How do you get a helical protein to grip a patch made largely of loops, where exposed backbone and charged side chains surround a little nonpolar surface? Every polar group that gets buried gives up water and needs a new partner. That was the problem posed by this site on ribosomal RNA small subunit methyltransferase D, from Gammaproteobacteria.

The target sequence: MRIIGGSLRGRKLRFPDCPGLRPTADRVRETLFNWVQADVVGAHCLDAFAGSGALGFEAFSRGADAVTMVEKQPRVAASLRQALTELDDSEVIRIIEQPVEQFLATDPQRYDLVFLDPPFGTDLYTQSLALLATGASLRPGAKIYIECARHADVLTAIPTSWQLLREKTAGQVEYRLFQAP

The starting design, a 93-residue minibinder that met the target with two helices: GKEKESKELEEEKRRIRKKLIAARREYRRLRKILRKVRDLYRAAMHSGNEKDKKRMEKRHQHHVKDYLKAWDAYREVLAQYRELRRELRKRRQ

Here is the predicted structure of the unmutated complex.
Amino acid sequence: MRIIGGSLRGRKLRFPDCPGLRPTADRVRETLFNWVQADVVGAHCLDAFAGSGALGFEAFSRGADAVTMVEKQPRVAASLRQALTELDDSEVIRIIEQPVEQFLATDPQRYDLVFLDPPFGTDLYTQSLALLATGASLRPGAKIYIECARHADVLTAIPTSWQLLREKTAGQVEYRLFQAP
Amino acid sequence: GKEKESKELEEEKRRIRKKLIAARREYRRLRKILRKVRDLYRAAMHSGNEKDKKRMEKRHQHHVKDYLKAWDAYREVLAQYRELRRELRKRRQ
């Protein structure tokens, strides 16, 4: 995958060829980071289902102050760590090899910007949204990006207190940006 | 010769290290300001009137620009410092 903007623009990052592991499409990433271009600068970001790292590395390139990338699969996490090594020093990025619910239970960090892109067709949306809504992981006014399959019924799991800021459809993907109170 | 070049690189490394420390202090100072302004901006977007929202949005964007400029400057100096460290390590071997 290729970094689209920021200090690493044009840099290619390798990721494992695993079934179902695909980076967010360039067009979707470009739209997302246009939506959050002011928010990402100096932000504490959470990439809750990091996968290829497309979102977390882009946020770092765009000036995030801290990026936490959570990935439970050992092979994928190892690939993320290898990619991080190629970026020289990055006190900014930490890679967490855990299920997101275990990590959030003990993490003292509060996030300004959260990327929520779990595997399609799972109950991880409902679980993750509940954890974010009821826990202490979000700073006041935090923005949450949610990427889902076009037919997924994610809206009923989204807290009614969160304000929809942006939404768009690209092929079989729907993606939205919310602001928490 | 090589010894003179090595001494010149060590002096340049010291100069760049001082710039690195100063640049780190500056972006961290601006980061603290940006985070305070962002909190105010996000509060205004939640409950402020449209005039206050526009005012705080402009202020937020201004501080985002300032921080990003300082961050980019720091990263540039950091890259220079790391290159000199690698060069000096090679010469010691």
């Amino acid at each position: 995958m290729r970094i689209i903007g920021g200090s690493l623009r044009g840099r290619k990052l390798r990721f494992p060829d695993c079934p179902g592991l695909r980076p967010t499409a360039d067009r979707v990433r470009e739209t997302l980071f246009n939506w959050v271009q002011a928010d990402v600068v100096g932000a504490h970001c959470l990439d809750a289902f990091a996968g290829s790292g497309a979102l977390g590395f882009e946020a770092f390139s765009r000036g995030a102050d801290a990026v936490t990338m959570v990935e439970k699969q050992p092979r994928v996490a190892a690939s993320l760590r290898q990619a991080l090594t190629e970026l020289d020093d990055s006190e900014v990025i930490r890679i967490i090899e855990q299920p997101v619910e275990q990590f959030l239970a003990t993490d003292p960090q509060r996030y300004d910007l959260v990327f929520l892109d779990p595997p399609f067709g799972t109950d991880l949306y409902t679980q993750s949204l509940a954890l974010l809504a009821t826990g202490a992981s979000l700073r006041p006014g935090a923005k949450i990006y949610i990427e889902c399959a076009r037919h997924a019924d994610v809206l009923t799991a989204i807290p009614t207190s969160w304000q929809l800021l942006r939404e768009k459809t690209a092929g079989q993907v729907e993606y939205r940006l919310f602001q928490a109170p | 010769g090589k010894e003179k070049e090595s001494k010149e690189l060590e002096e340049e490394k010291r100069r760049i290290r001082k710039k690195l420390i100063a640049a780190r202090r500056e972006y961290r100072r601006l980061r603290k300001i940006l985070r305070k302004v962002r909190d105010l901006y996000r509060a205004a977007m939640h409950s402020g009137n449209e005039k206050d929202k526009k005012r705080m949005e402009k202020r937020h964007q201004h501080h985002v620009k300032d921080y990003l400029k300082a961050w980019d400057a720091y990263r540039e100096v950091l890259a220079q410092y790391r290159e000199l460290r690698r060069e000096l390590r090679k010469r010691r071997q």

All structures and binding outcomes here were computed, and none was measured. Each mutant was built from, and compared with, the best design so far, which we will call the incumbent. Substitutions were always in the binder.

Changing aspartate 72 to tyrosine was predicted to make the binder more potent than the starting design. On the second helix, the aspartate had lacked a steady partner, whereas the tyrosine lay against the target's Gly6 and Ser7. The binder's neighbouring Trp71 also settled against target Gly63. Either the added packing or the removal of a negative charge near an acid-rich surface could have helped. This mutant became the incumbent.

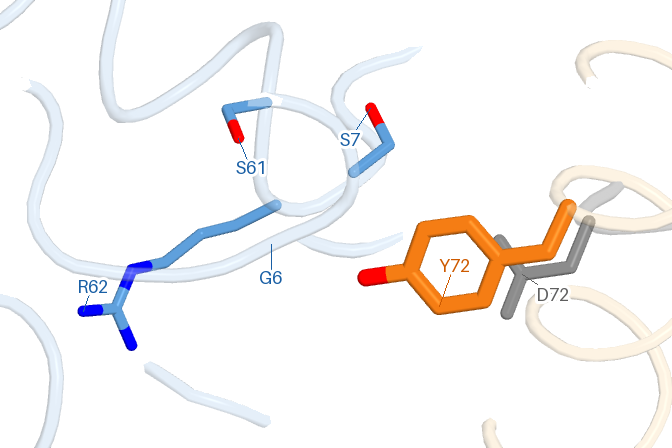
Aspartate 72 to tyrosine, with the old side chain in gray, the new one in orange, and target Gly6, Ser7, Ser61 and Arg62 in blue. Throughout, dashed lines are the polar contacts of just the one model drawn; some don't hold up in repeat predictions, and the text doesn't count them.

Here was the deal with arginine 75 to glutamate: predicted binding was far worse. The arginine, on the second helix, had rested against target Phe60, and with glutamate the binder could no longer be placed reliably. Arginine pairs well with aromatic rings, while a shorter, negative side chain probably suited neither the ring nor the acids nearby. Arg75 stayed.

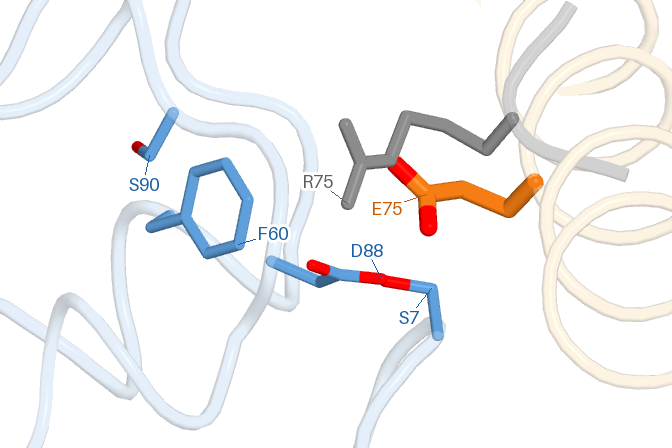
Arginine 75 to glutamate, with target Ser7, Phe60, Asp88 and Ser90.

In silico, arginine 42 to alanine lowered affinity. From the first helix, the arginine had formed salt bridges with target Asp39 and Asp112 and leaned on Gly141. Alanine only grazed target Pro140 and Gly141. A methyl group apparently offered too little reach and polarity here, and the substitution was dropped.

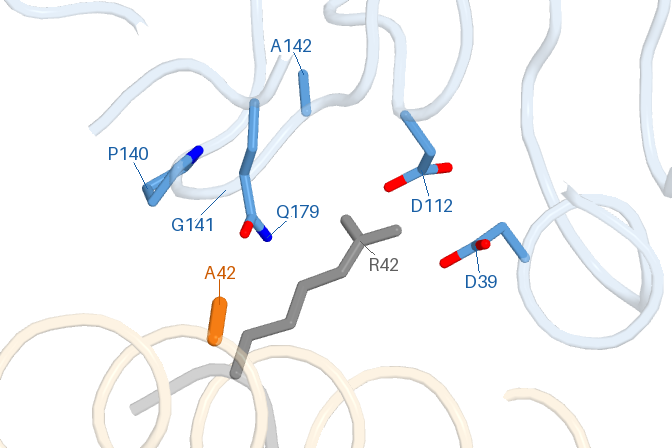
Arginine 42 to alanine, with target Asp39, Asp112, Pro140 and Gly141.

Set against the incumbent, arginine 35 to methionine came out better in the predictions. This first-helix arginine had looked useful, with a hydrogen bond to the backbone of target Gly42, packing against His44 and a salt bridge to Asp112, but it also sat near the target's positive Arg139. Methionine made only glancing contact. The binder's Arg31 took over the interactions with target Gly42 and His44, although binder Arg42 lost its bridge to target Asp112. Relief from crowded positive charge plausibly outweighed the losses, and Met35 was carried forward.

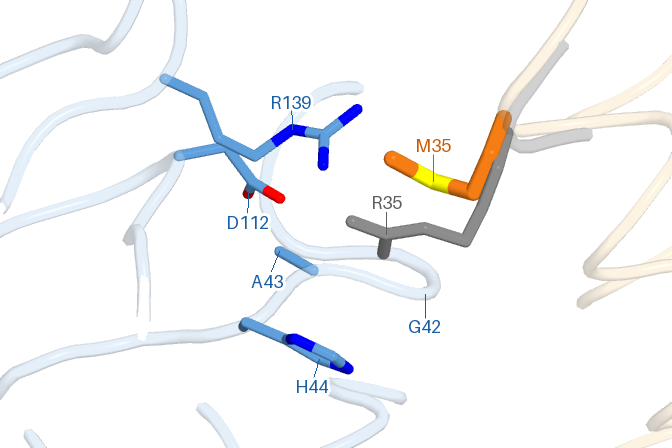
Arginine 35 to methionine, with target Gly42, His44, Asp112 and Arg139.

The binder bearing leucine 34 to isoleucine was predicted to engage the target far less tightly than the incumbent. Leucine had reached from the first helix to target Val41, while the mutant had no dependable binding arrangement. The two side chains are isomers, but isoleucine branches right beside the backbone, which may have put its bulk in an awkward place. Leucine was retained.

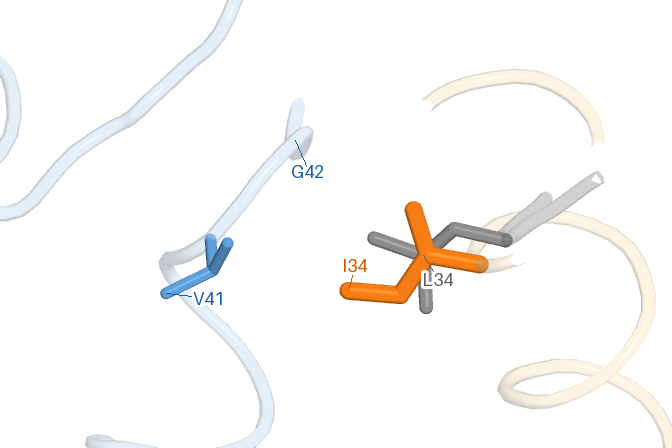
Leucine 34 to isoleucine, with target Val41 and Gly42.

Changing tyrosine 72 to glycine left predicted potency about equal to the incumbent's. The ring's contact with target Ser7 vanished, and glycine put nothing steady in its place. This suggested that the earlier gain at this position owed more to removing aspartate than to adding tyrosine. The incumbent kept Tyr72.

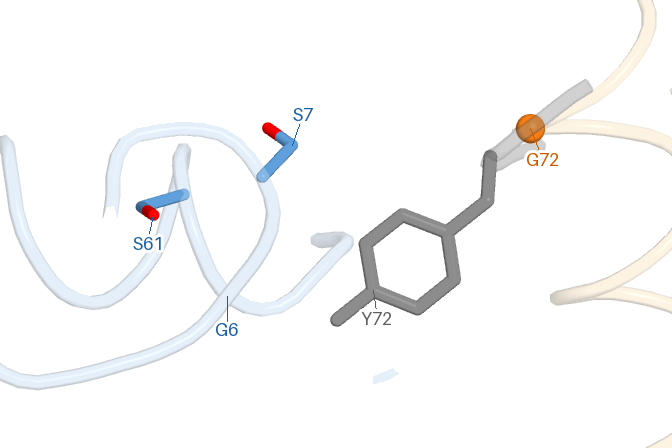
Tyrosine 72 to glycine, with target Gly6, Ser7 and Ser61.

The story with tyrosine 27 to leucine was better predicted binding. The tyrosine, on the first helix, had only brushed target Asp65, and leucine had no lasting contact at all. Over on the second helix, however, the binder's Tyr67 gained a hydrogen bond to that same aspartate. Removing one bulky ring may have let the other settle into place. Leu27 joined Met35 and Tyr72 in the incumbent.

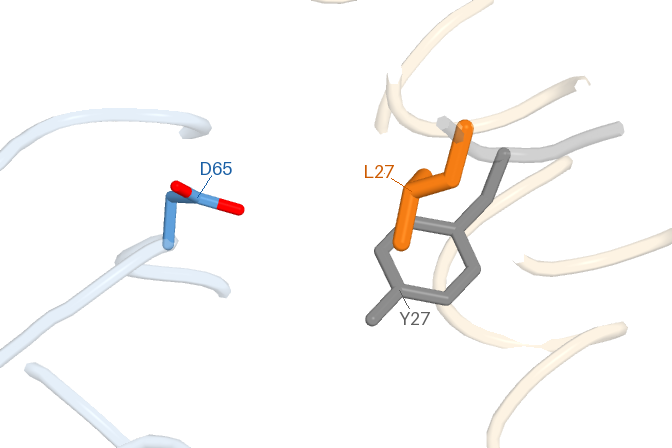
Tyrosine 27 to leucine, with target Asp65.

By computation, arginine 42 to tyrosine made little difference to affinity. Arginine had bridged to target Asp39 and both touched and hydrogen-bonded to Gly141, at the price of sitting near the positive Lys143. Tyrosine hydrogen-bonded to target Asp39 and lay against Gly141 and Lys143. A large, neutral, polar side chain seemed a fair exchange, but it was not adopted.

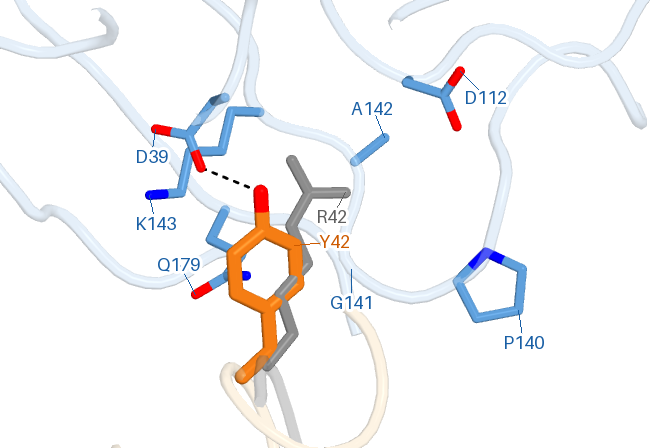
Arginine 42 to tyrosine, with target Asp39, Gly141 and Lys143.

Compared with the incumbent, arginine 82 to glutamate was computed to be roughly equivalent. Late in the second helix, arginine had held target Asp88 through a salt bridge and a backbone hydrogen bond. Glutamate still touched that residue, now acid against acid. New packing elsewhere may have compensated, as binder Tyr72, Tyr74 and Leu78 met target Gly6, Asp89 and Asp88, respectively. Arg82 remained.

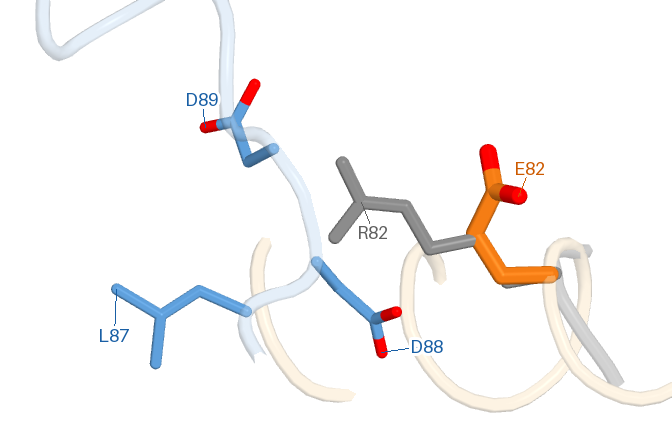
Arginine 82 to glutamate, with target Leu87, Asp88 and Asp89.

With leucine 68 changed to aspartate, the binder was expected to hold the target much less tightly than the incumbent did. Leucine had covered target Val41 from the second helix, and no trustworthy complex emerged for the mutant. Pressing a carboxylate against a nonpolar side chain strips away its water without supplying a partner, a likely reason for the loss. The mutant was discarded.

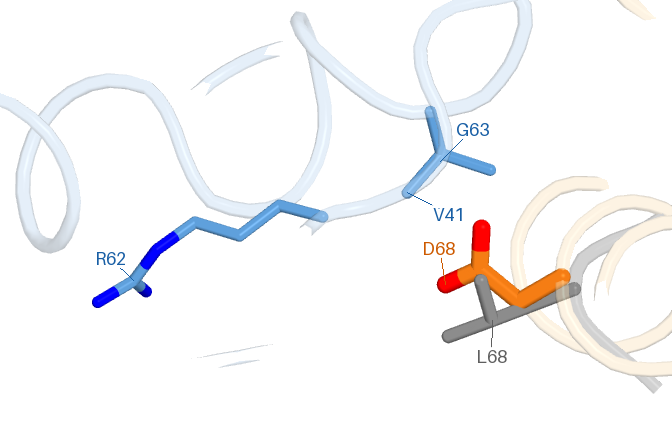
Leucine 68 to aspartate, overlaid on the incumbent's pose, with target Val41, Arg62 and Gly63.

Switching histidine 46 to arginine rendered the modelled binder about as potent as the incumbent. Near the end of the first helix, histidine had skimmed target Gln163. Arginine reached the tail of the target, hydrogen-bonding to the backbone of Ala180 and resting on Pro181. Such peripheral contacts were perhaps too exposed to water to add much, and His46 was kept.

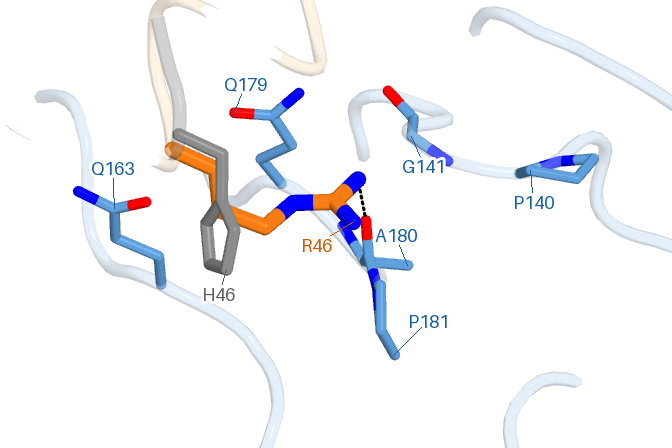
Histidine 46 to arginine, with target Gln163, Ala180 and Pro181.

As for arginine 42 to alanine, now tried with Leu27 and Met35 in place, it was again predicted to bind worse. The arginine's links to target Asp39 and Gly141 disappeared, and alanine found no regular partner. Binder Arg31 also lost its salt bridge to target Asp65, and binder Leu34 came off target Val41. Fresh packing by binder Tyr67, Trp71 and Leu78 evidently did not make up for this, so the arginine stayed.

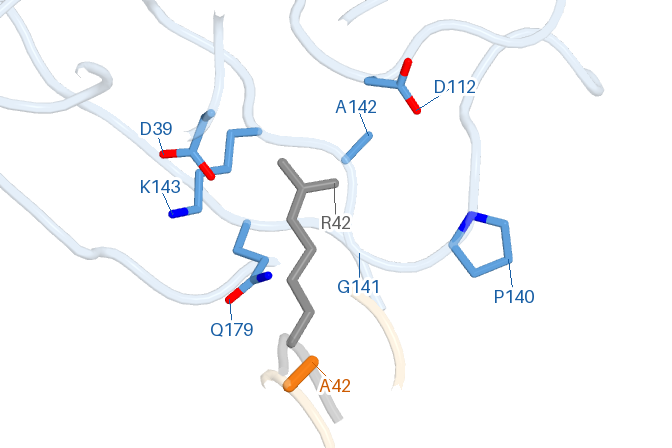
Arginine 42 to alanine, with target Asp39, Asp112, Gly141 and Lys143.

In silico, leucine 34 to alanine lowered affinity sharply. Where leucine had sat against target Val41, alanine left the binder without a convincing docked position. Its side chain was probably too short to span the gap, and the incumbent stood.

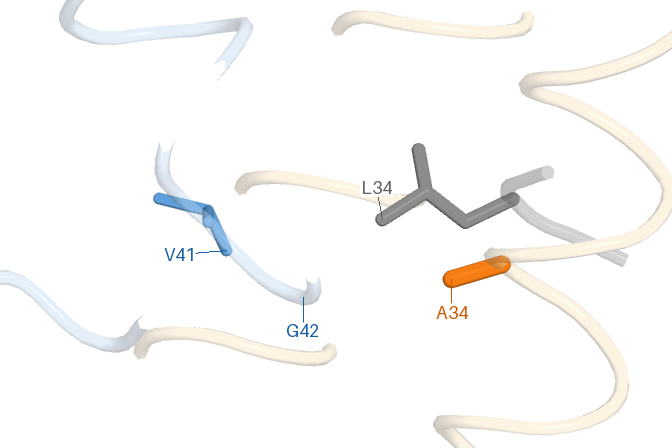
Leucine 34 to alanine, with target Val41 and Gly42.

Weighed against the incumbent, arginine 24 to leucine was about even in predicted binding. The arginine, on the first helix, had formed a salt bridge with target Glu91, and leucine made no consistent contact. That bridge presumably contributed little, as is common for ion pairs open to water. The substitution was not kept.

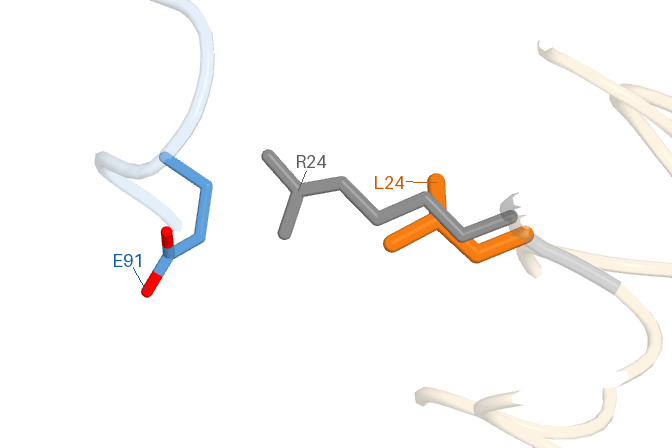
Arginine 24 to leucine, with target Glu91.

The mutant carrying leucine 34 to lysine was modelled as engaging the target about as tightly as the incumbent. Lysine preserved leucine's packing against target Val41 and added hydrogen bonds to the backbone of target Ala38 and Val41. The binder shifted, so that its Arg24 replaced its Arg31 in bridging to target Asp65. Binder Arg38 lost its hydrogen bonds to the backbone of target Ala38 and Asp39 and, along with Arg31, came near the positive target Arg139. Lysine's long hydrocarbon stem seemed to stand in for leucine, with the other changes roughly cancelling. Leu34 stayed.

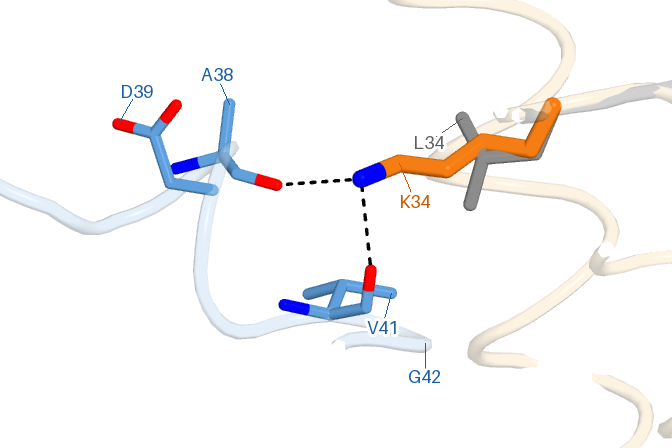
Leucine 34 to lysine, with target Ala38, Asp39, Val41 and Gly42.

Changing tyrosine 67 to histidine was predicted to make the binder far less potent. Tyrosine had lain across target Val41 and Gly42 while hydrogen-bonding to Asp65. Histidine kept only the Val41 contact, though binder Trp71 gained one with target Phe60. The smaller ring probably could not cover the loop and reach the aspartate, and the mutant was set aside.

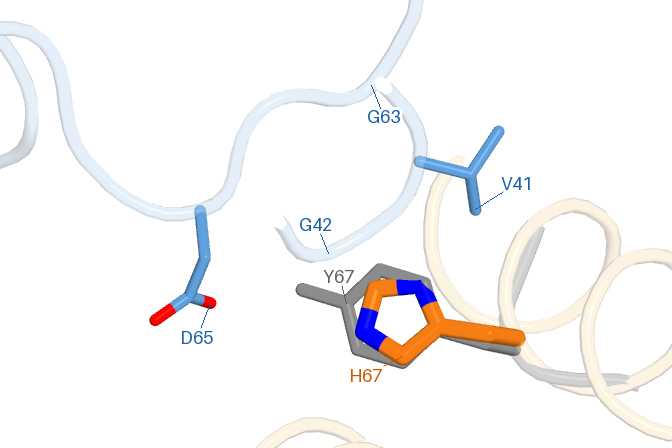
Tyrosine 67 to histidine, with target Val41, Gly42, Gly63 and Asp65.

The verdict on leucine 34 to valine was worse predicted binding. Leucine's contact with target Val41 was lost, with nothing steady replacing it. Valine is short and, like isoleucine, branches beside the backbone, which fitted the idea that this position needed reach and a slim base. The contacts did not explain why it cost less than isoleucine. The incumbent was unchanged.

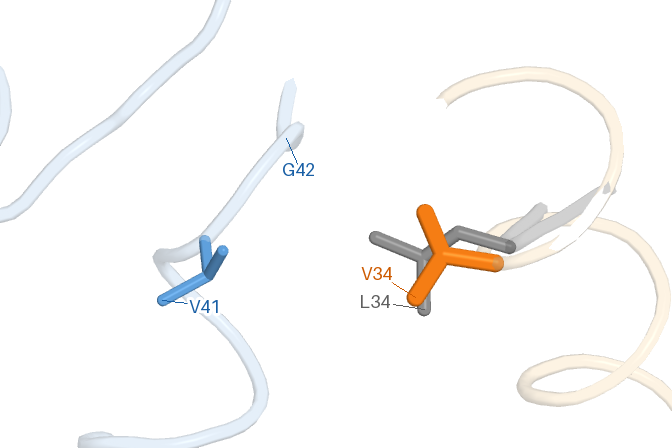
Leucine 34 to valine, with target Val41 and Gly42.

The best design overall combined tyrosine 27 to leucine, arginine 35 to methionine and aspartate 72 to tyrosine. It was predicted to bind far better than the starting design, with a confidently modelled interface.

Its sequence: GKEKESKELEEEKRRIRKKLIAARRELRRLRKILMKVRDLYRAAMHSGNEKDKKRMEKRHQHHVKDYLKAWYAYREVLAQYRELRRELRKRRQ

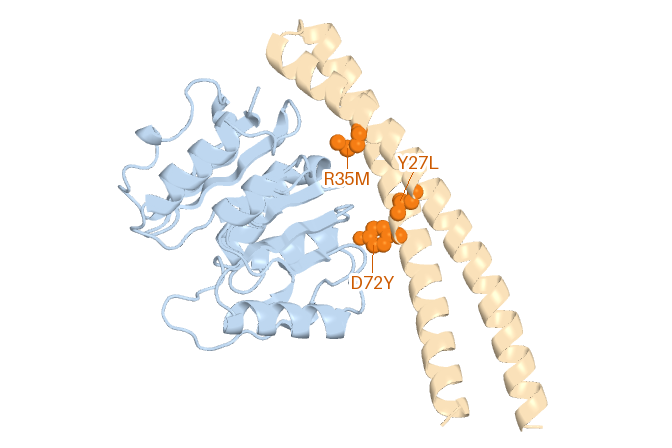
The whole final complex, with the target in pale blue, the binder in pale orange and the side chains that differ from the start as orange spheres.

What the predictions favored above all was good cover for target Val41, supplied by binder Leu34, Val64, Tyr67 and Leu68. Position 34 wanted a long side chain with no branch beside the backbone, so leucine or lysine served. Position 67 favored tyrosine, which could both pack and reach target Asp65, and position 68 favored nonpolar leucine over an acid. Around that centre, the binder did best with arginine at 75, against target Phe60 and Asp89, and with a large hydrogen-bonding residue, arginine or tyrosine, at 42. Binder Arg31 and Arg38 supplied hydrogen bonds to the target's backbone, though they, like Val64, were never varied.

The predictions also favored leucine at 27, a neutral methionine at 35 near target Arg139, and no aspartate at 72, all apparently more for what they removed than for what they touched. Positions 24, 46 and 82 tolerated the substitutions tried. The things to avoid were acids at 68 and 75, short or early-branching side chains at 34, histidine at 67 and alanine at 42.